Side-chain replacements in a nanobody against a STAS domain

The binder covers a mostly helical surface on a STAS domain-containing protein from Alteromonadaceae. Aliphatic and aromatic side chains lie there alongside polar and charged ones, and neighbouring loops complete the site. The binder is a nanobody (VHH) that meets this surface with its three complementarity-determining regions, CDR1 to CDR3.

Target sequence: MSLFEINDKGNVIVHGQLDRDTLSKNFWETLSNGERSVLQQNKRCCVDLSDVERADSAGLAWLINAVRDAEQNGVSIVLNKMPEKLKKLAKISNADSFLPVE

Starting binder sequence: EVQLVESGGGLVQPGGSLTLSCAASGFTFSSALMAWYRQAPGKKRELVAGISFYGRTVYADSVKGRFTISRDNAKNSVYLQMNSLRAEDTAVYYCAALHLVLGEGFSLKNYWGQGTLVTVSS

Numbering runs sequentially along each chain and follows no antibody scheme. All structures and binding changes here are computed predictions, not measurements. Each variant is made from, and compared with, the best design so far, called the baseline.

1. With valine in place of Ala35 and leucine in place of Val58, the binder is predicted to lose affinity. In the baseline, Ala35 of CDR1 grazes target Phe98, and Val58 of CDR2 grazes target Ser97. The variant cannot be placed reliably on the target. Added bulk may crowd this region, but neither replacement can be blamed individually.

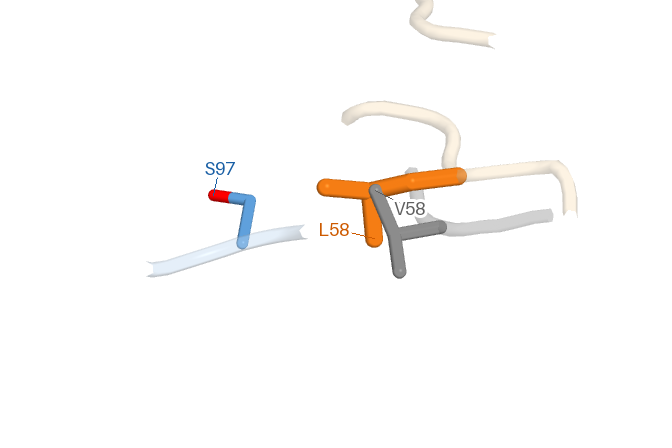
Leucine in place of binder Val58, with target Ser97; in close-ups the old side chain is gray, the new one orange and target residues blue. Throughout, dashed lines are the polar contacts of just the one model drawn; the discussion ignores those that don't recur across predictions.

2. Carrying aspartate in place of Leu108, the nanobody is expected to bind more weakly. This CDR3 leucine rests against target Leu60 and Ile64, whereas the variant has no dependable binding geometry. A charged carboxylate is probably too costly to bury against these hydrocarbon side chains.

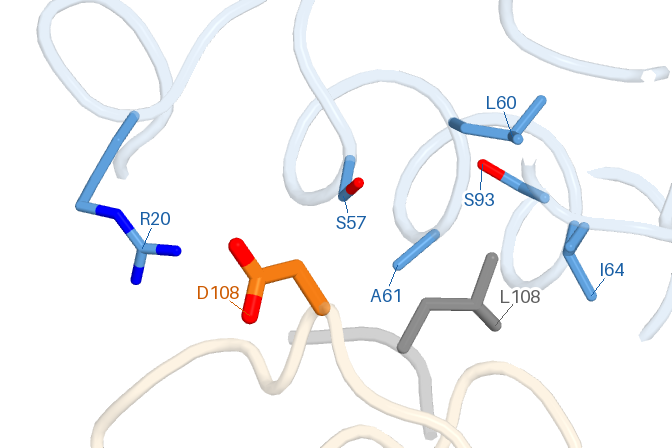
Aspartate in place of binder Leu108, with target Leu60, Ala61 and Ile64.

3. For glycine in place of Leu98, the predicted outcome is a loss of affinity. The leucine, also in CDR3, lies against target Ala95, and without it the binder's position is uncertain. Glycine removes the nonpolar side chain and may also loosen the loop. The starting design remains the baseline.

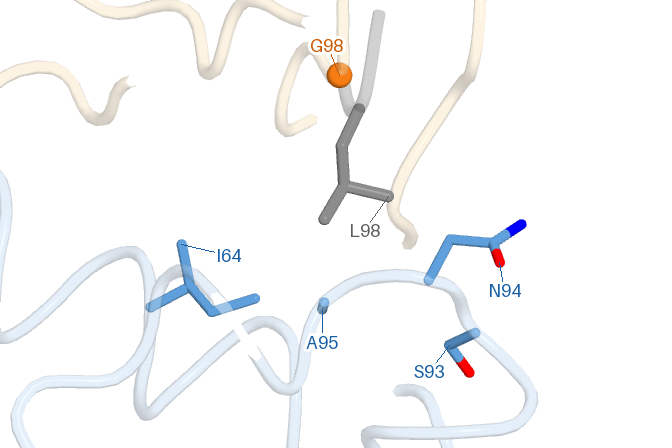
Glycine in place of binder Leu98, with target Ile64, Ser93, Asn94 and Ala95.

4. Computed binding with asparagine in place of Leu33 shows a gain over the baseline. Both side chains sit against target Phe98, so the local contact does not explain the result. Elsewhere, binder Ser31 gains hydrogen bonds to target Arg68 and Gln72, and binder Phe53 reaches target Val67, while binder Tyr54 loses its hold on Gln72. The benefit may come from this rearrangement. Asn33 is carried forward.

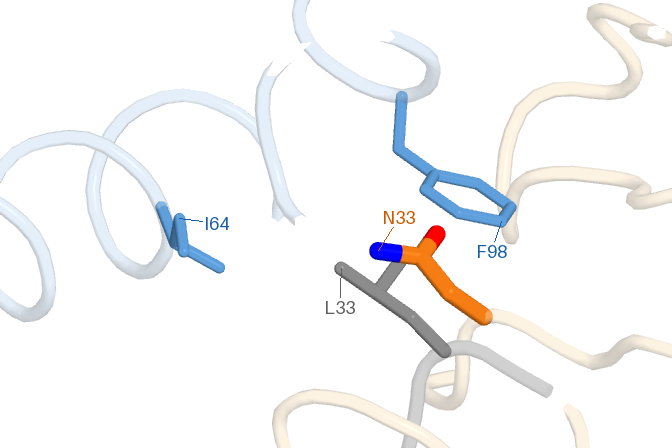
Asparagine in place of binder Leu33, with target Ile64 and Phe98.

5. Where aspartate stands in place of Ser52 and isoleucine in place of Phe53, predicted affinity falls sharply. In the baseline's CDR2, Ser52 skims target Phe98, and Phe53 lies across target Val67, Arg68 and Glu71. No reliable complex emerges for the variant. A charge beside the target's ring, the loss of the binder's broad aromatic face, or both could be responsible.

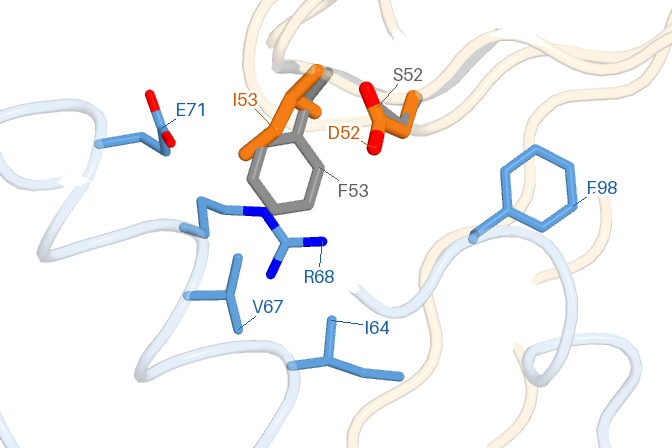
Isoleucine in place of binder Phe53 and aspartate in place of Ser52, laid onto the earlier design's pose, with target Ile64, Val67, Arg68, Glu71 and Phe98.

6. With valine in place of Arg56 and tryptophan in place of Leu108, the binder is predicted to suffer a large loss of affinity. Arg56 hydrogen-bonds to the backbone of target Leu99, and Leu108 fits against target Ala61 and Ile64. The variant's placement is unresolved. Valine's side chain cannot make that bond, and tryptophan may be too large, but their effects are not separated.

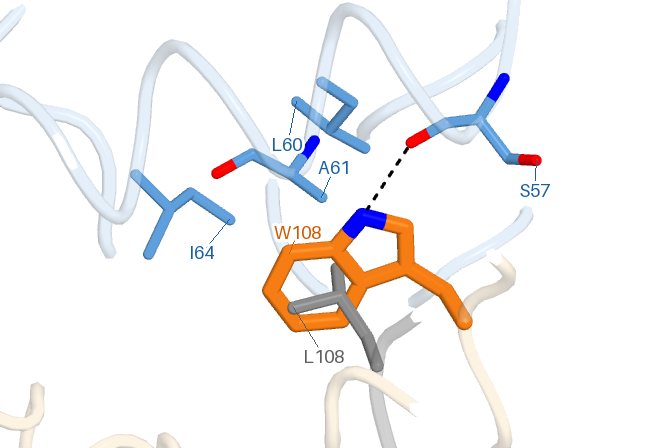
Tryptophan in place of binder Leu108, with target Ser57, Leu60, Ala61 and Ile64.

7. Carrying only aspartate in place of Ser52, the nanobody is expected to be a far weaker binder. The serine's glancing contact with target Phe98 again gives way to an uncertain complex, perhaps because a carboxylate is poorly solvated beside the ring. This replacement is enough to produce a large loss like that of variant 5, leaving the effect of Ile53 unknown.

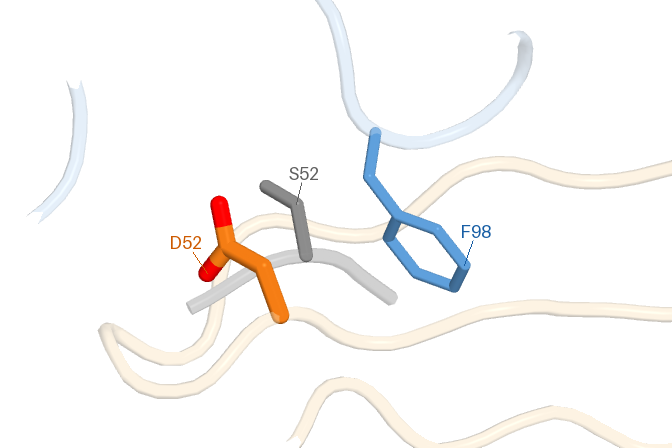
Aspartate in place of binder Ser52, with target Phe98.

8. For threonine in place of Ser52, the prediction is a gain of affinity. Contact with target Phe98 stays marginal. However, binder Arg56 gains hydrogen bonds to the target backbone at Ser97 and Phe98, as does binder Asn110 at Ser93. Binder Ser31 and Tyr54 lose hydrogen bonds, and binder Phe53 leaves target Val67. Threonine keeps a neutral hydroxyl, and its branching may steady CDR2. Thr52 joins Asn33 in the baseline.

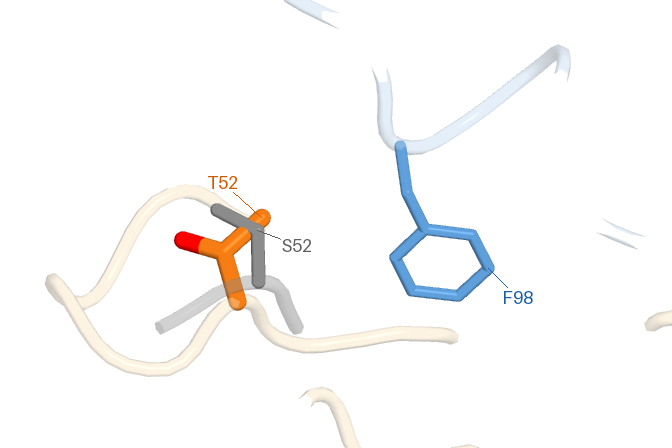
Threonine in place of binder Ser52, with target Phe98.

9. Modelled binding with valine in place of Phe106 shows a loss relative to the baseline. This CDR3 ring spans target Leu23, Ser24, Asn26, Ala58 and Trp62, of which valine reaches only Ala58. Binder Arg56 also loses its bond to target Ser97. Valine appears too short to bridge the target's loop and helix.

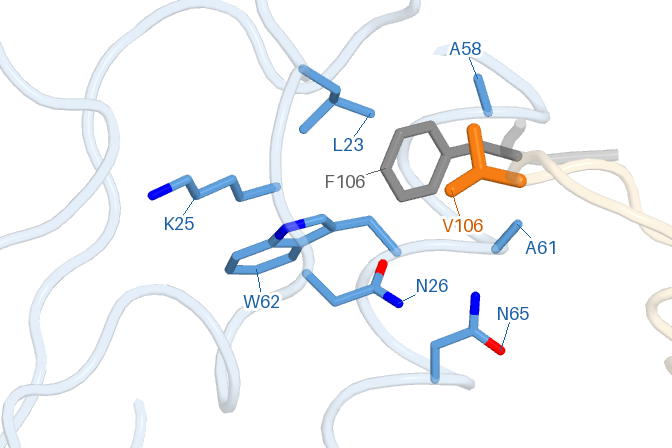
Valine in place of binder Phe106, with target Leu23, Asn26, Ala58 and Trp62.

10. Where histidine stands in place of Gly50 and arginine in place of Tyr54, predicted affinity drops steeply. Gly50 lies just within reach of target Phe98, and Tyr54 leans on target Glu71. Although arginine could in principle pair with that glutamate, the variant finds no convincing orientation. Crowding by histidine and loss of the tyrosine ring are both plausible causes.

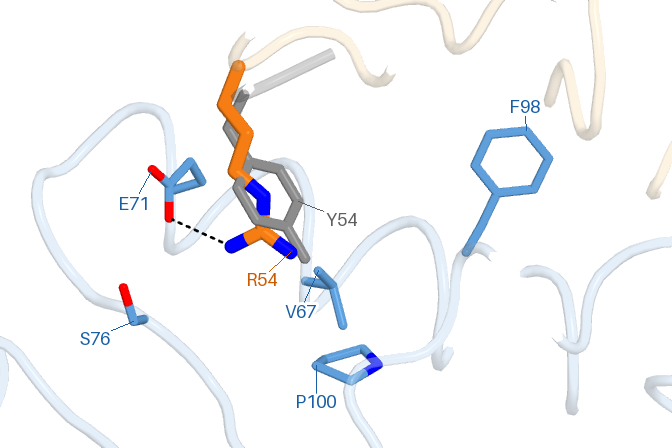
Arginine in place of binder Tyr54, with target Val67, Glu71, Phe98 and Pro100.

11. With valine in place of Leu108, the binder is predicted to match the baseline's affinity. Valine keeps the contacts with target Ala61 and Ile64 but gives up Leu60. Set beside the aspartate variant, this suggests that nonpolar character matters more here than full reach. The baseline keeps leucine.

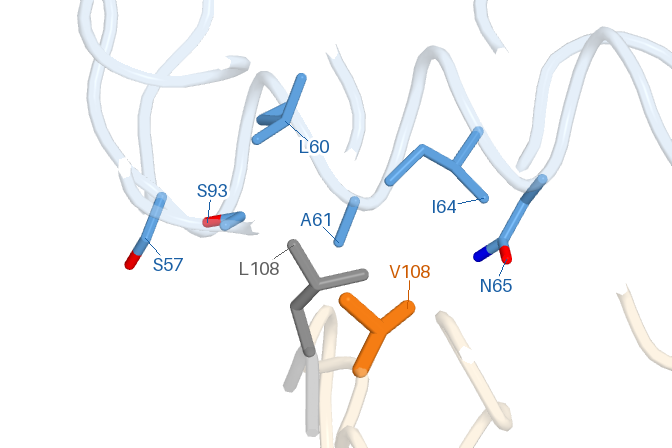
Valine in place of binder Leu108, with target Leu60, Ala61 and Ile64.

12. Carrying leucine in place of Asn33 and tyrosine in place of Phe106, the nanobody is expected to bind far more strongly. Position 33 stays against target Phe98. Tyrosine keeps most of the old ring's contacts, trades target Ser24 for Ala61, and hydrogen-bonds to the side chain and backbone of target Asn26. The binder shifts, bringing its Phe53 onto target Ile64 and its Tyr54 onto target Arg68 and Gln72, while some other CDR1 and CDR2 contacts lapse. The added hydroxyl is an attractive explanation, but it is not tested alone. Both replacements enter the baseline.

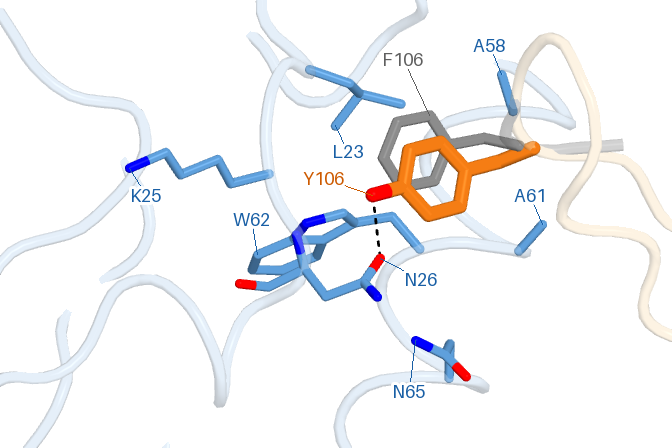
Tyrosine in place of binder Phe106, with target Leu23, Asn26, Ala58, Ala61 and Trp62.

13. For isoleucine in place of Leu33, the predicted outcome is essentially unchanged affinity. Either isomer rests on target Phe98. Binder Leu47 and Val58 also close in on that ring, without evident benefit. Position 33 seems fairly tolerant, and leucine stays.

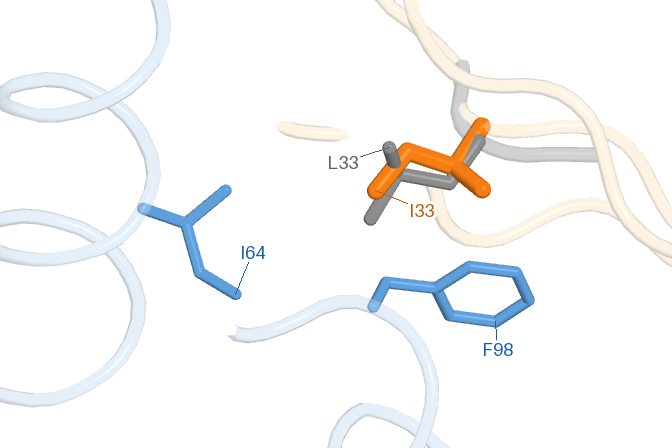
Isoleucine in place of binder Leu33, with target Ile64 and Phe98.

14. Computed binding with phenylalanine in place of Tyr106 and aspartate in place of Asn110 shows a large loss. The ring occupies the same site but no longer hydrogen-bonds to target Asn26. Aspartate loses the asparagine's bond to target Asn94 and only brushes that region. The binder shifts, and its Phe53 and Tyr54 give up the contacts gained in variant 12. Lost hydrogen bonding at either replaced position may contribute.

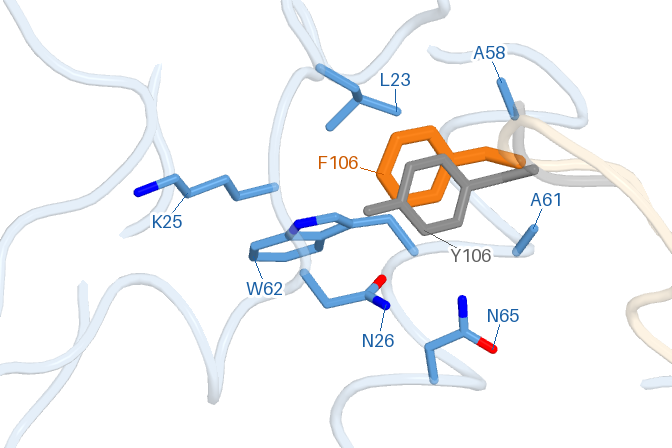
Phenylalanine in place of binder Tyr106, with target Leu23, Lys25, Asn26, Ala58 and Trp62.

15. Where glutamate stands in place of Phe53, predicted affinity falls far below the baseline. Phenylalanine covers target Ile64 and Arg68. Glutamate stays against the arginine and forms a salt bridge with it, but leaves the isoleucine. The ion pair apparently cannot repay the lost nonpolar packing.

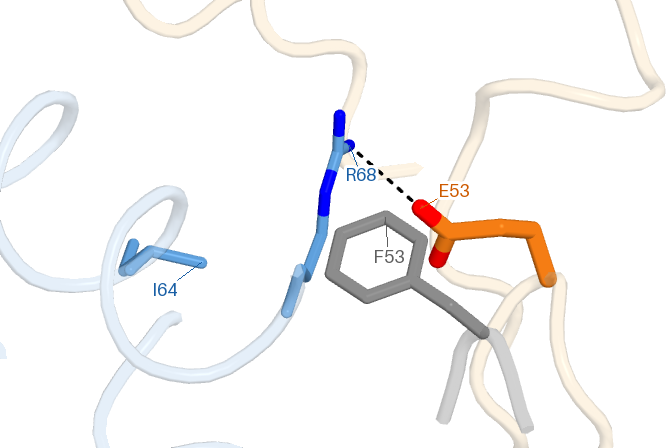
Glutamate in place of binder Phe53, with target Ile64 and Arg68.

16. With tyrosine in place of Ala35, the binder is predicted to have much lower affinity. Alanine scarcely meets target Phe98, whereas tyrosine presses against it and hydrogen-bonds to the backbone of target Asn94. Binder Thr52 and Val58 also move against the target's ring. These added contacts do not explain the loss, though the bulky side chain may introduce strain.

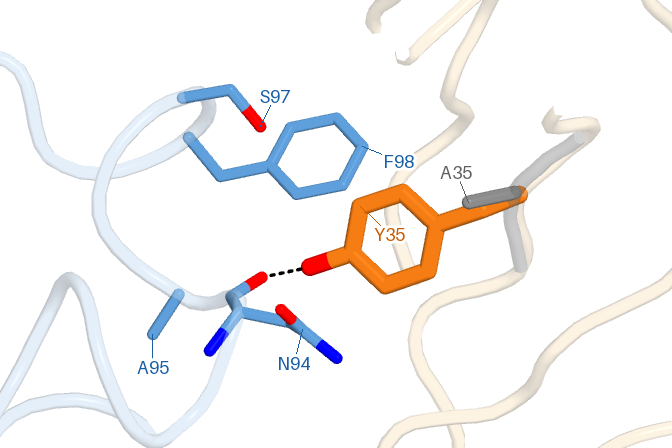
Tyrosine in place of binder Ala35, with target Asn94, Ala95, Ser97 and Phe98.

17. Carrying tryptophan in place of Ile51, the nanobody is expected to bind far more weakly. Neither side chain makes much contact with target Phe98. Binder Thr52 settles against that ring, and binder Leu108 loses target Ala61, changes that seem too small to account for the result. Position 51 usually faces a nanobody's core, so tryptophan may disturb the support for CDR2.

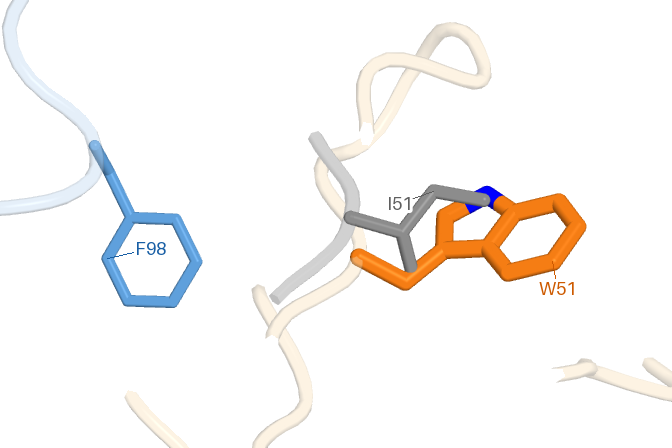
Tryptophan in place of binder Ile51, with target Phe98.

The best design overall is variant 12, which is predicted to bind far better than the start. Because position 33 returns to leucine, it differs from the start only by threonine in place of Ser52 and tyrosine in place of Phe106. Its interface is modelled with confidence.

Final binder sequence: EVQLVESGGGLVQPGGSLTLSCAASGFTFSSALMAWYRQAPGKKRELVAGITFYGRTVYADSVKGRFTISRDNAKNSVYLQMNSLRAEDTAVYYCAALHLVLGEGYSLKNYWGQGTLVTVSS

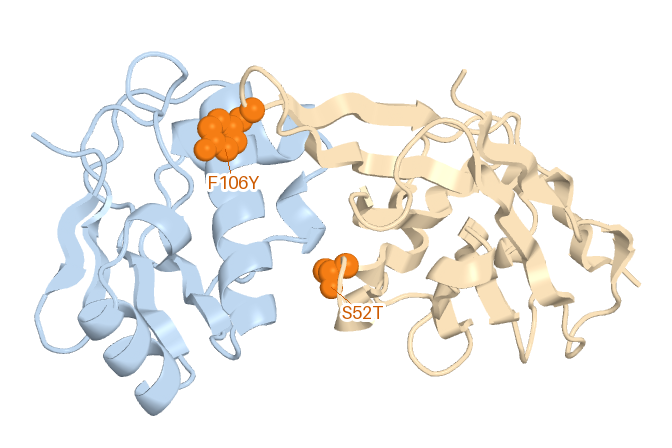
The whole final complex, with the target in pale blue, the binder in pale orange and the side chains that differ from the start as orange spheres.

Against this target, the predictions favor nonpolar packing supported by hydrogen bonds. In CDR3, they favor an aromatic ring at 106 against target Leu23, Ala58 and Trp62, with the best design's tyrosine also bonding to target Asn26. Leucine or valine at 108 suits target Ala61 and Ile64, and leucine at 98 suits target Ala95. Asparagine at 110 bonds to target Asn94, though its separate value is untested.

In CDR2, the predictions favor neutral threonine at 52 and phenylalanine at 53, over target Ile64 and Arg68. The best design also keeps Tyr54 and Arg56 beside target Glu71, though neither is varied alone. In CDR1, position 33 accommodates leucine, isoleucine or asparagine against target Phe98.

The replacements to avoid, on these predictions, are acidic side chains at binder positions 52, 53 and 108, much smaller ones at 98 and 106, and bulky ones at 35, 51 and possibly 50. An added salt bridge or hydrogen bond is not by itself a sign of better predicted binding.